Q: A phenylalanine sits among the mostly hydrophobic strands at this site on a Bacillota protein with a chemotaxis phosphatase CheX-like domain. How do mutations in an 84-residue helical minibinder affect its fit there?

The target: MNIGEIKGIEFGNQFAKVIKDIMNSTSNLNLTVQNASEENEKEYPSFITGIMVLQGTRDVVLTLTFSKMAAAEIVKSLLGIKYDKMVDVEVYDTVMEITNMIAGRLKTAIIATGEHYQLTTPFVFVGANHFIGAKTRPIGIVKKFKDSHFEMLAGVFFL

The starting binder: MKKKLEELLDEFLDELEKAKDDPKKKLDYAIRFYQKVKKSVNTAERTAASQVVGLAIFVFVTGGDDEDFKNLEKKARAIIDEAD

This is the structural model for those sequences.
């Protein structure tokens, strides 16, 4: 295992820790983590993805993908809005805010390694089952996070 | 001003085609597209452009092939059409 592989493993652990901590503090979730396979990604009922670009020497893209039910749970936790009263803008804004929080914490963790990044505005993409089958993917880490009744996907990709 | 947004989208899609296998250029073009729209068009069109950028970046990082990029164009135009 070379230095690059060791740094990749440490980064993956920090990435997972950031997500677990933020989702615990914002939504009272106790997530466990597992590596995602392409088949797990394909089968996840994705609905909305929050995207943040961390611009630096090497650009990093953060993705947070939620099912409709997972997004609704986060909205309920953050805004106190009942499921049947939610409107689209509340869901979009909530996903963007969670994405921004996670990206900010991840940036802080990366700064400890001597690297500096600027965050863009967060973006969101909405669409049922928006998995893209990949033959060539940028180097990245995709993980599934789950609690008893909640799942999400999160990815970080190095460009 | 829908015509302006469609012209910016056409320019962006042409830039993506020229970027070929360079995901950094594709990312730069996506951010540039959003900045152009942000300055030029109304709030509904800016929201549509944000979704187009999110979709495009998602395709870039998941390693989409030529078919995925054709689907990107179709979906991007649908998003913009619905902003109207």

A: Every structure and binding effect here is computed, not measured. Each step is made from, and compared with, the best design so far.

Q: Take S50N+D68E. The binder's Ser50, in helix 3, grazes the target's Phe123 and Val124, while Asp68, in helix 4, rests on the target's Ile132.

A: Computed binding goes up, and both mutations are kept. Asn50 packs on Phe123 and hydrogen-bonds to the backbone of the target's Pro122 and Val124, while Glu68 only brushes Ile132 and Gly133. The amide probably suits the exposed backbone, but this step cannot separate the two mutations.

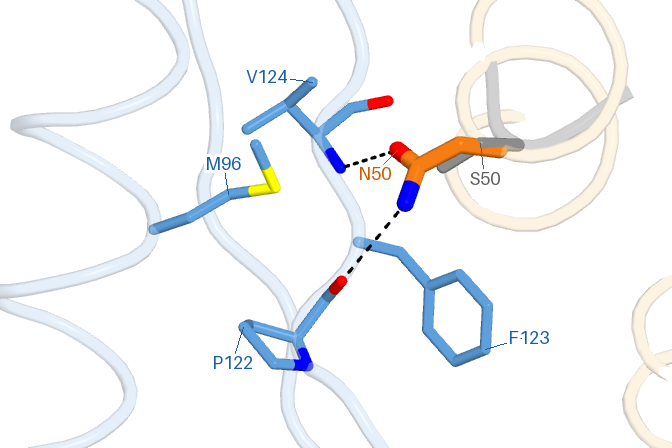
S50N beside Pro122, Phe123 and Val124, with the old side chain gray, the new one orange and target residues blue. In every panel, a dashed line is a polar contact in that particular model; the description keeps to bonds found in a majority of the models.

Q: What about L27F+F58W? Leu27, in helix 2, touches the target's Val53, Asp59, Val61 and Leu159; Phe58, in helix 3, touches its Phe125, His130 and Ile132.

A: The pair is expected to hurt and is dropped. Trp58 reaches additional target residues, Thr49, Thr63 and Phe131, but Phe27 loses Asp59, and the binder's Pro23 leaves Leu159. The larger rings may disturb the fit, though neither can be blamed alone.

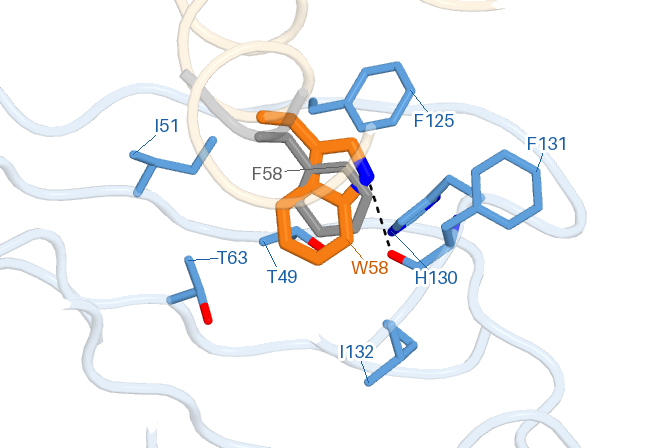
F58W among target residues including Thr49, Phe125, Phe131 and Ile132.

Q: And V61M? The binder's Val61, in helix 3, meets the target's own Val61, Phe157 and Leu159.

A: Computed binding holds steady, so valine stays. Methionine adds the target's Thr63, Ile132 and Pro138 but loses Leu159, and the binder's Pro23 and Ile57 each lose a contact. Gains and losses may cancel.

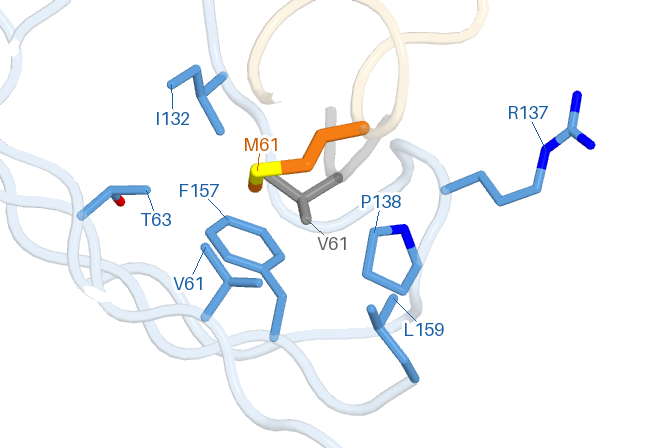
V61M with target residues including Val61, Thr63, Pro138 and Phe157.

Q: How does V53T fare? The binder's Val53, in helix 3, lies against the target's Phe123.

A: It is expected to help and is carried forward. Threonine, similar in shape but bearing a hydroxyl, still packs on Phe123, while the binder's Ile31 loses the target's Thr120. These contacts don't explain the gain.

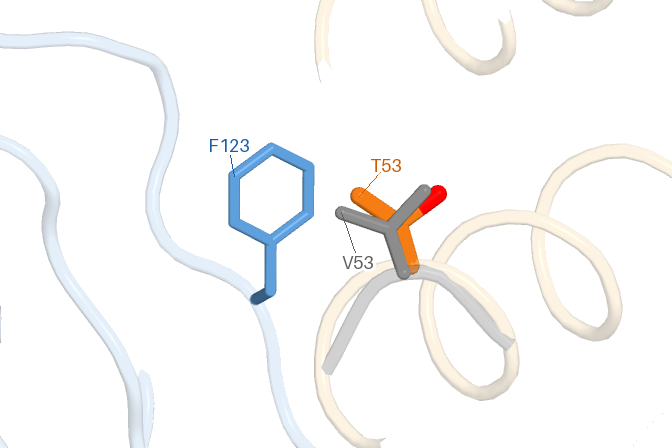
V53T beside the target's Phe123.

Q: Y34W changes a helix 2 tyrosine that packs on the target's Thr121 and Phe123. What follows?

A: No real change in computed binding, so Tyr34 remains. Tryptophan keeps Phe123 and hydrogen-bonds to Thr121, and the binder's Glu68 settles on the target's Ile132. Either aromatic ring seems to serve.

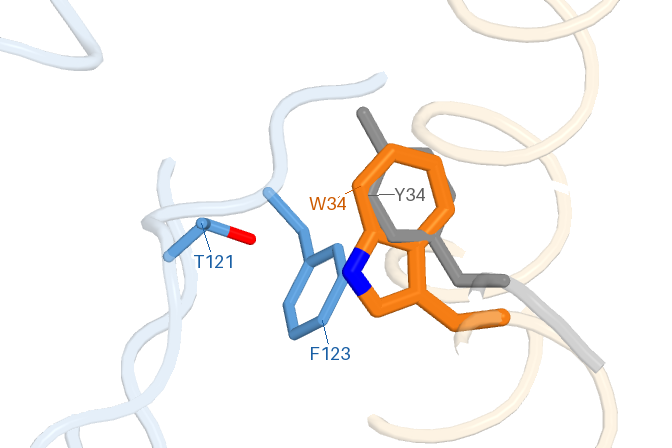
Y34W with the target's Thr121 and Phe123.

Q: What of F60I, where the helix 3 phenylalanine just grazes the target's Arg137 and Pro138?

A: Computed binding goes up, and Ile60 joins the best design so far. It only skims Pro138, but the binder's Pro23 now packs on that residue. Removing the ring may let this edge settle closer.

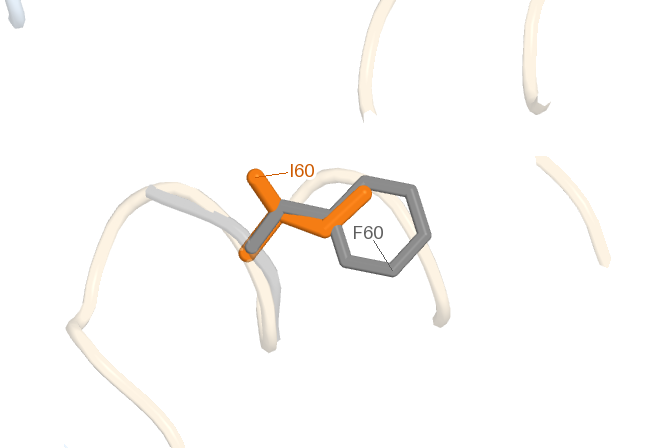
F60I, with no target residue close enough to be drawn.

Q: Consider N50D. The binder's Asn50 bonds to the backbone of the target's Pro122 and Val124 and packs on Phe123.

A: This is expected to hurt, so Asn50 stays. Aspartate loses the hydrogen bonds and hardly reaches Phe123 or Val124; the binder's Ile31 and Tyr34 also each lose a contact. A likely reason is that a carboxylate, unlike an amide, cannot donate hydrogen bonds to backbone carbonyls.

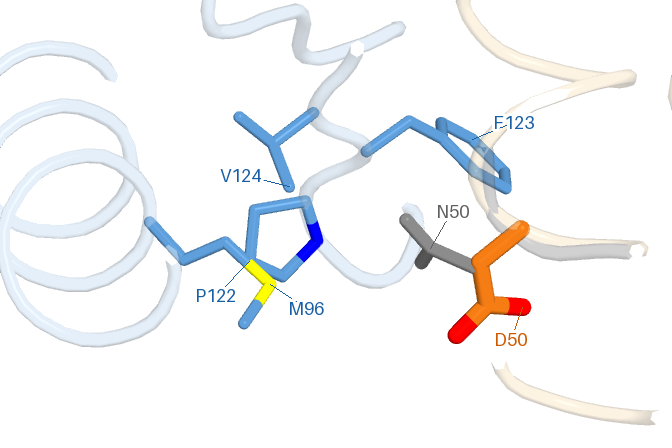
N50D near the target's Pro122, Phe123 and Val124.

Q: And G54L? Gly54, in helix 3, makes slight contact with the target's Ile51, Phe123 and Phe125.

A: Computed binding goes down sharply, and glycine is retained. The variant has no reliably predicted placement, so its contacts are unknown. Presumably the helix lies too close to the strands to fit a leucine.

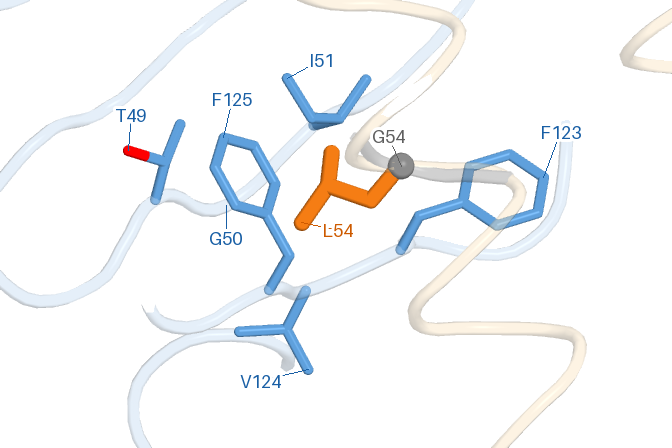
G54L laid onto the earlier design's pose, with target residues including Ile51, Phe123 and Phe125.

Q: What does L55M+N71Q do? Leu55, in helix 3, rests on the target's Phe125; Asn71, in helix 4, has no lasting target contact.

A: It leaves computed binding about level, and neither is kept. Met55 covers the same ring, apparently one hydrophobic chain standing in for another, and Gln71 finds no steady partner.

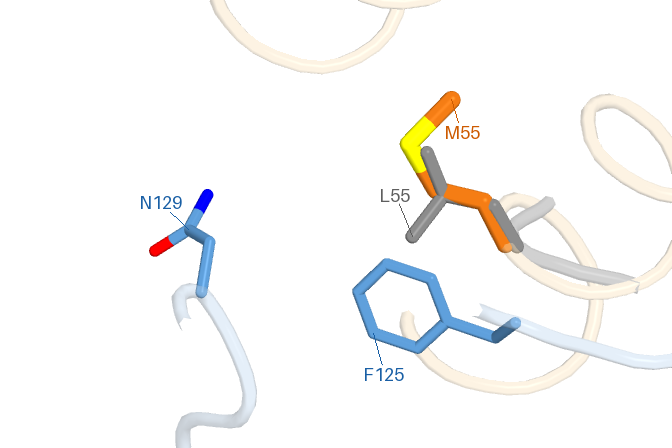
L55M with the target's Phe125 and Asn129.

Q: Take Q51S. This helix 3 glutamine brushes the target's Tyr92, Val124 and Phe125.

A: It is expected to neither help nor hurt, so Gln51 stays. Serine hydrogen-bonds to the Val124 backbone and packs on Phe125. The new bond may merely replace one to water.

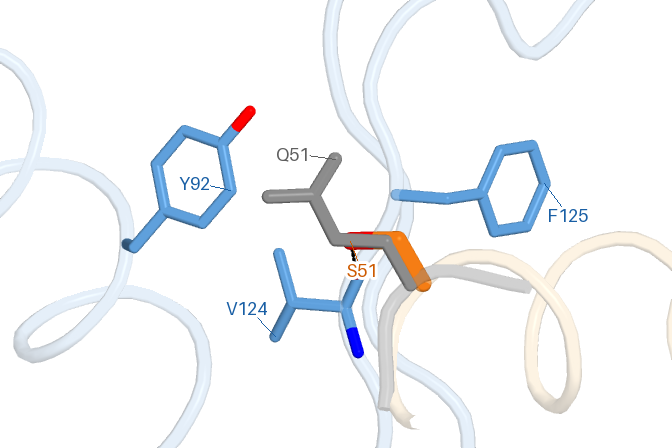
Q51S beside the target's Tyr92, Val124 and Phe125.

Q: K75D reverses a charge in helix 4, where lysine grazes the target's Ala128. Does that matter?

A: Computed binding scarcely moves, and lysine remains. Asp75 has no steady contact, so the position is probably peripheral. Elsewhere, the binder's Phe58 gains the target's Thr63, and Ile31 loses the target's Val53.

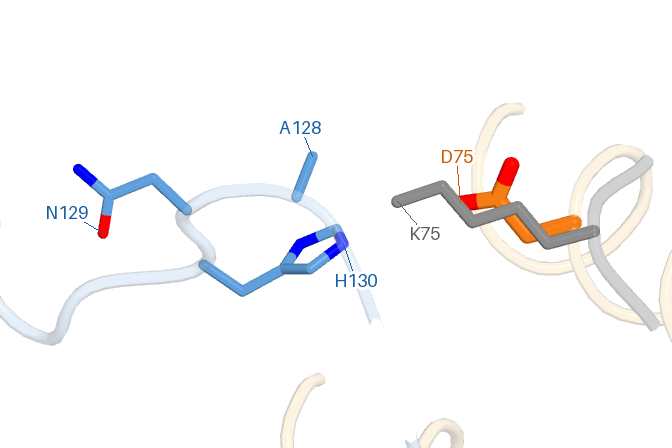
K75D near the target's Ala128, Asn129 and His130.

Q: And N71Q alone, at a binder position with no consistent target contact?

A: Computed binding is essentially unchanged, and the mutation is set aside. Glutamine likewise stays clear of the target, which likely explains it.

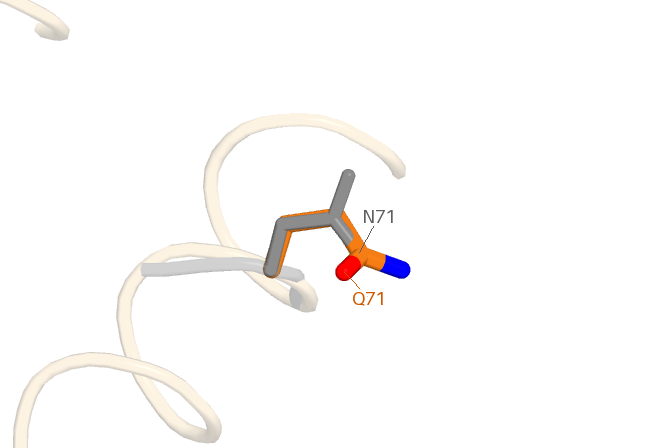
N71Q, with no target residue near enough to be drawn.

Q: How about I31L? Ile31, in helix 2, packs on the target's Val53 and Gln55.

A: No clear difference is predicted, so isoleucine stays. Leucine keeps both contacts and adds the target's Thr120 and Phe123. The two similarly sized chains seem interchangeable here.

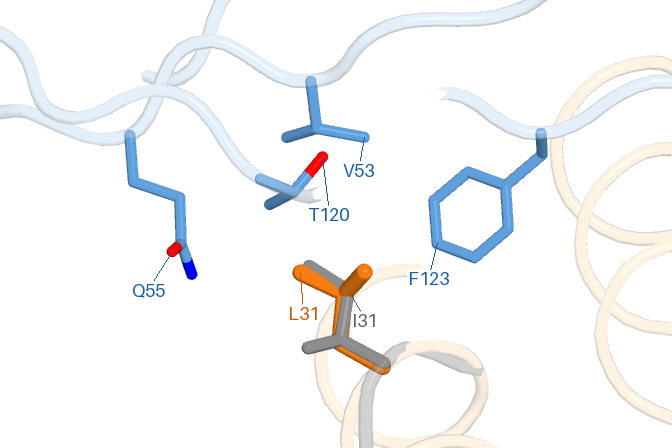
I31L among the target's Val53, Gln55, Thr120 and Phe123.

Q: What about Y29A+Q51S? Tyr29, in helix 2, has no steady target contact, and Gln51 skims the target's Tyr92, Val124 and Phe125.

A: Computed binding stays about where it is, and neither is adopted. Ser51 again bonds to the Val124 backbone and packs on Phe125, Ala29 stays off the target, and the binder's Ile31 loses the target's Val53. Since Q51S alone is also neutral, Tyr29 seems to matter little here.

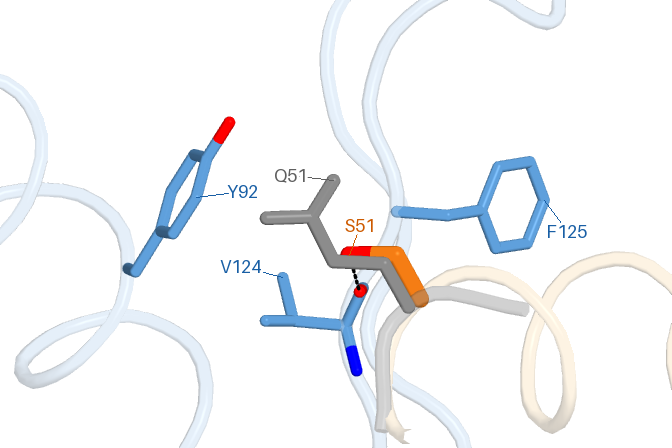
Q51S, from the paired mutations, with the target's Tyr92, Val124 and Phe125.

Q: E68D restores the binder's original aspartate, where Glu68 now rests on the target's Phe131. What happens?

A: The effect on computed binding is negligible, and Glu68 stays. Aspartate makes no lasting contact, so that packing seems dispensable. This suggests that Asn50 supplies the first step's gain.

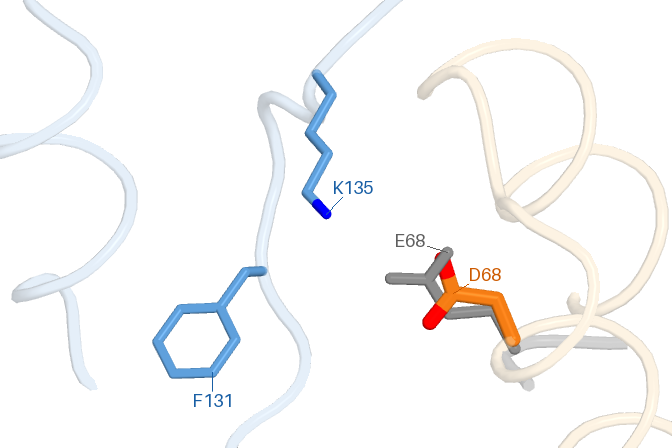
E68D near the target's Phe131 and Lys135.

Q: And N50E, replacing the asparagine that packs on the target's Phe123 and bonds to the Pro122 and Val124 backbone?

A: Computed binding goes down, so asparagine is retained. Glutamate loses those bonds and only grazes Phe123 and Val124, while the binder's Tyr34 leaves the target's Thr121. Extra length apparently cannot replace a hydrogen-bond donor.

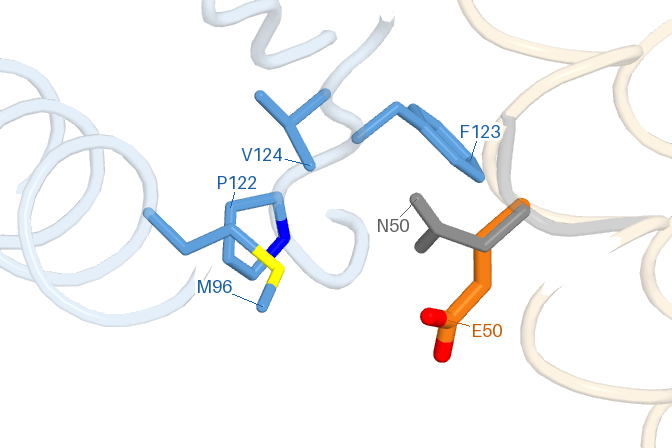
N50E beside the target's Pro122, Phe123 and Val124.

Q: Which design is best overall?

A: The one carrying S50N+V53T+F60I+D68E. Its computed binding is far above the start's, and its interface is predicted with confidence.

Its sequence: MKKKLEELLDEFLDELEKAKDDPKKKLDYAIRFYQKVKKSVNTAERTAANQVTGLAIFVIVTGGDDEEFKNLEKKARAIIDEAD

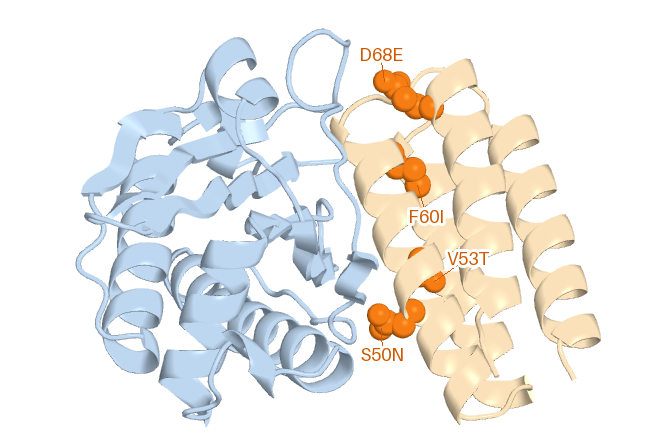
The whole final complex, target pale blue and binder pale orange, with side chains that differ from the start as orange spheres.

Q: So what does this target want from a binder?

A: The predictions favor a helix lying close along its strands, with the binder's Asn50 bonding to the Pro122 and Val124 backbone and Gly54 leaving room. Around the target's Phe123 they favor the binder's Thr53, an aromatic residue at 34, and the hydrophobic Ile57, which is never varied. At binder position 60, isoleucine is preferred to phenylalanine.

Hydrophobic side chains carry most of the remaining interface: the binder's Leu55 and Phe58 on the target's Phe125, its Val61 on Phe157, and its Pro23, Leu27 and Ile31 around the target's Leu159 and Val53. The binder's Lys24, also untested, forms a salt bridge with the target's Asp59.

The predictions argue against acids at binder position 50, a bulky residue like leucine at 54, and enlarging 27 and 58 together. Extra contacts alone, as at 31, 34 and 51, need not raise computed binding.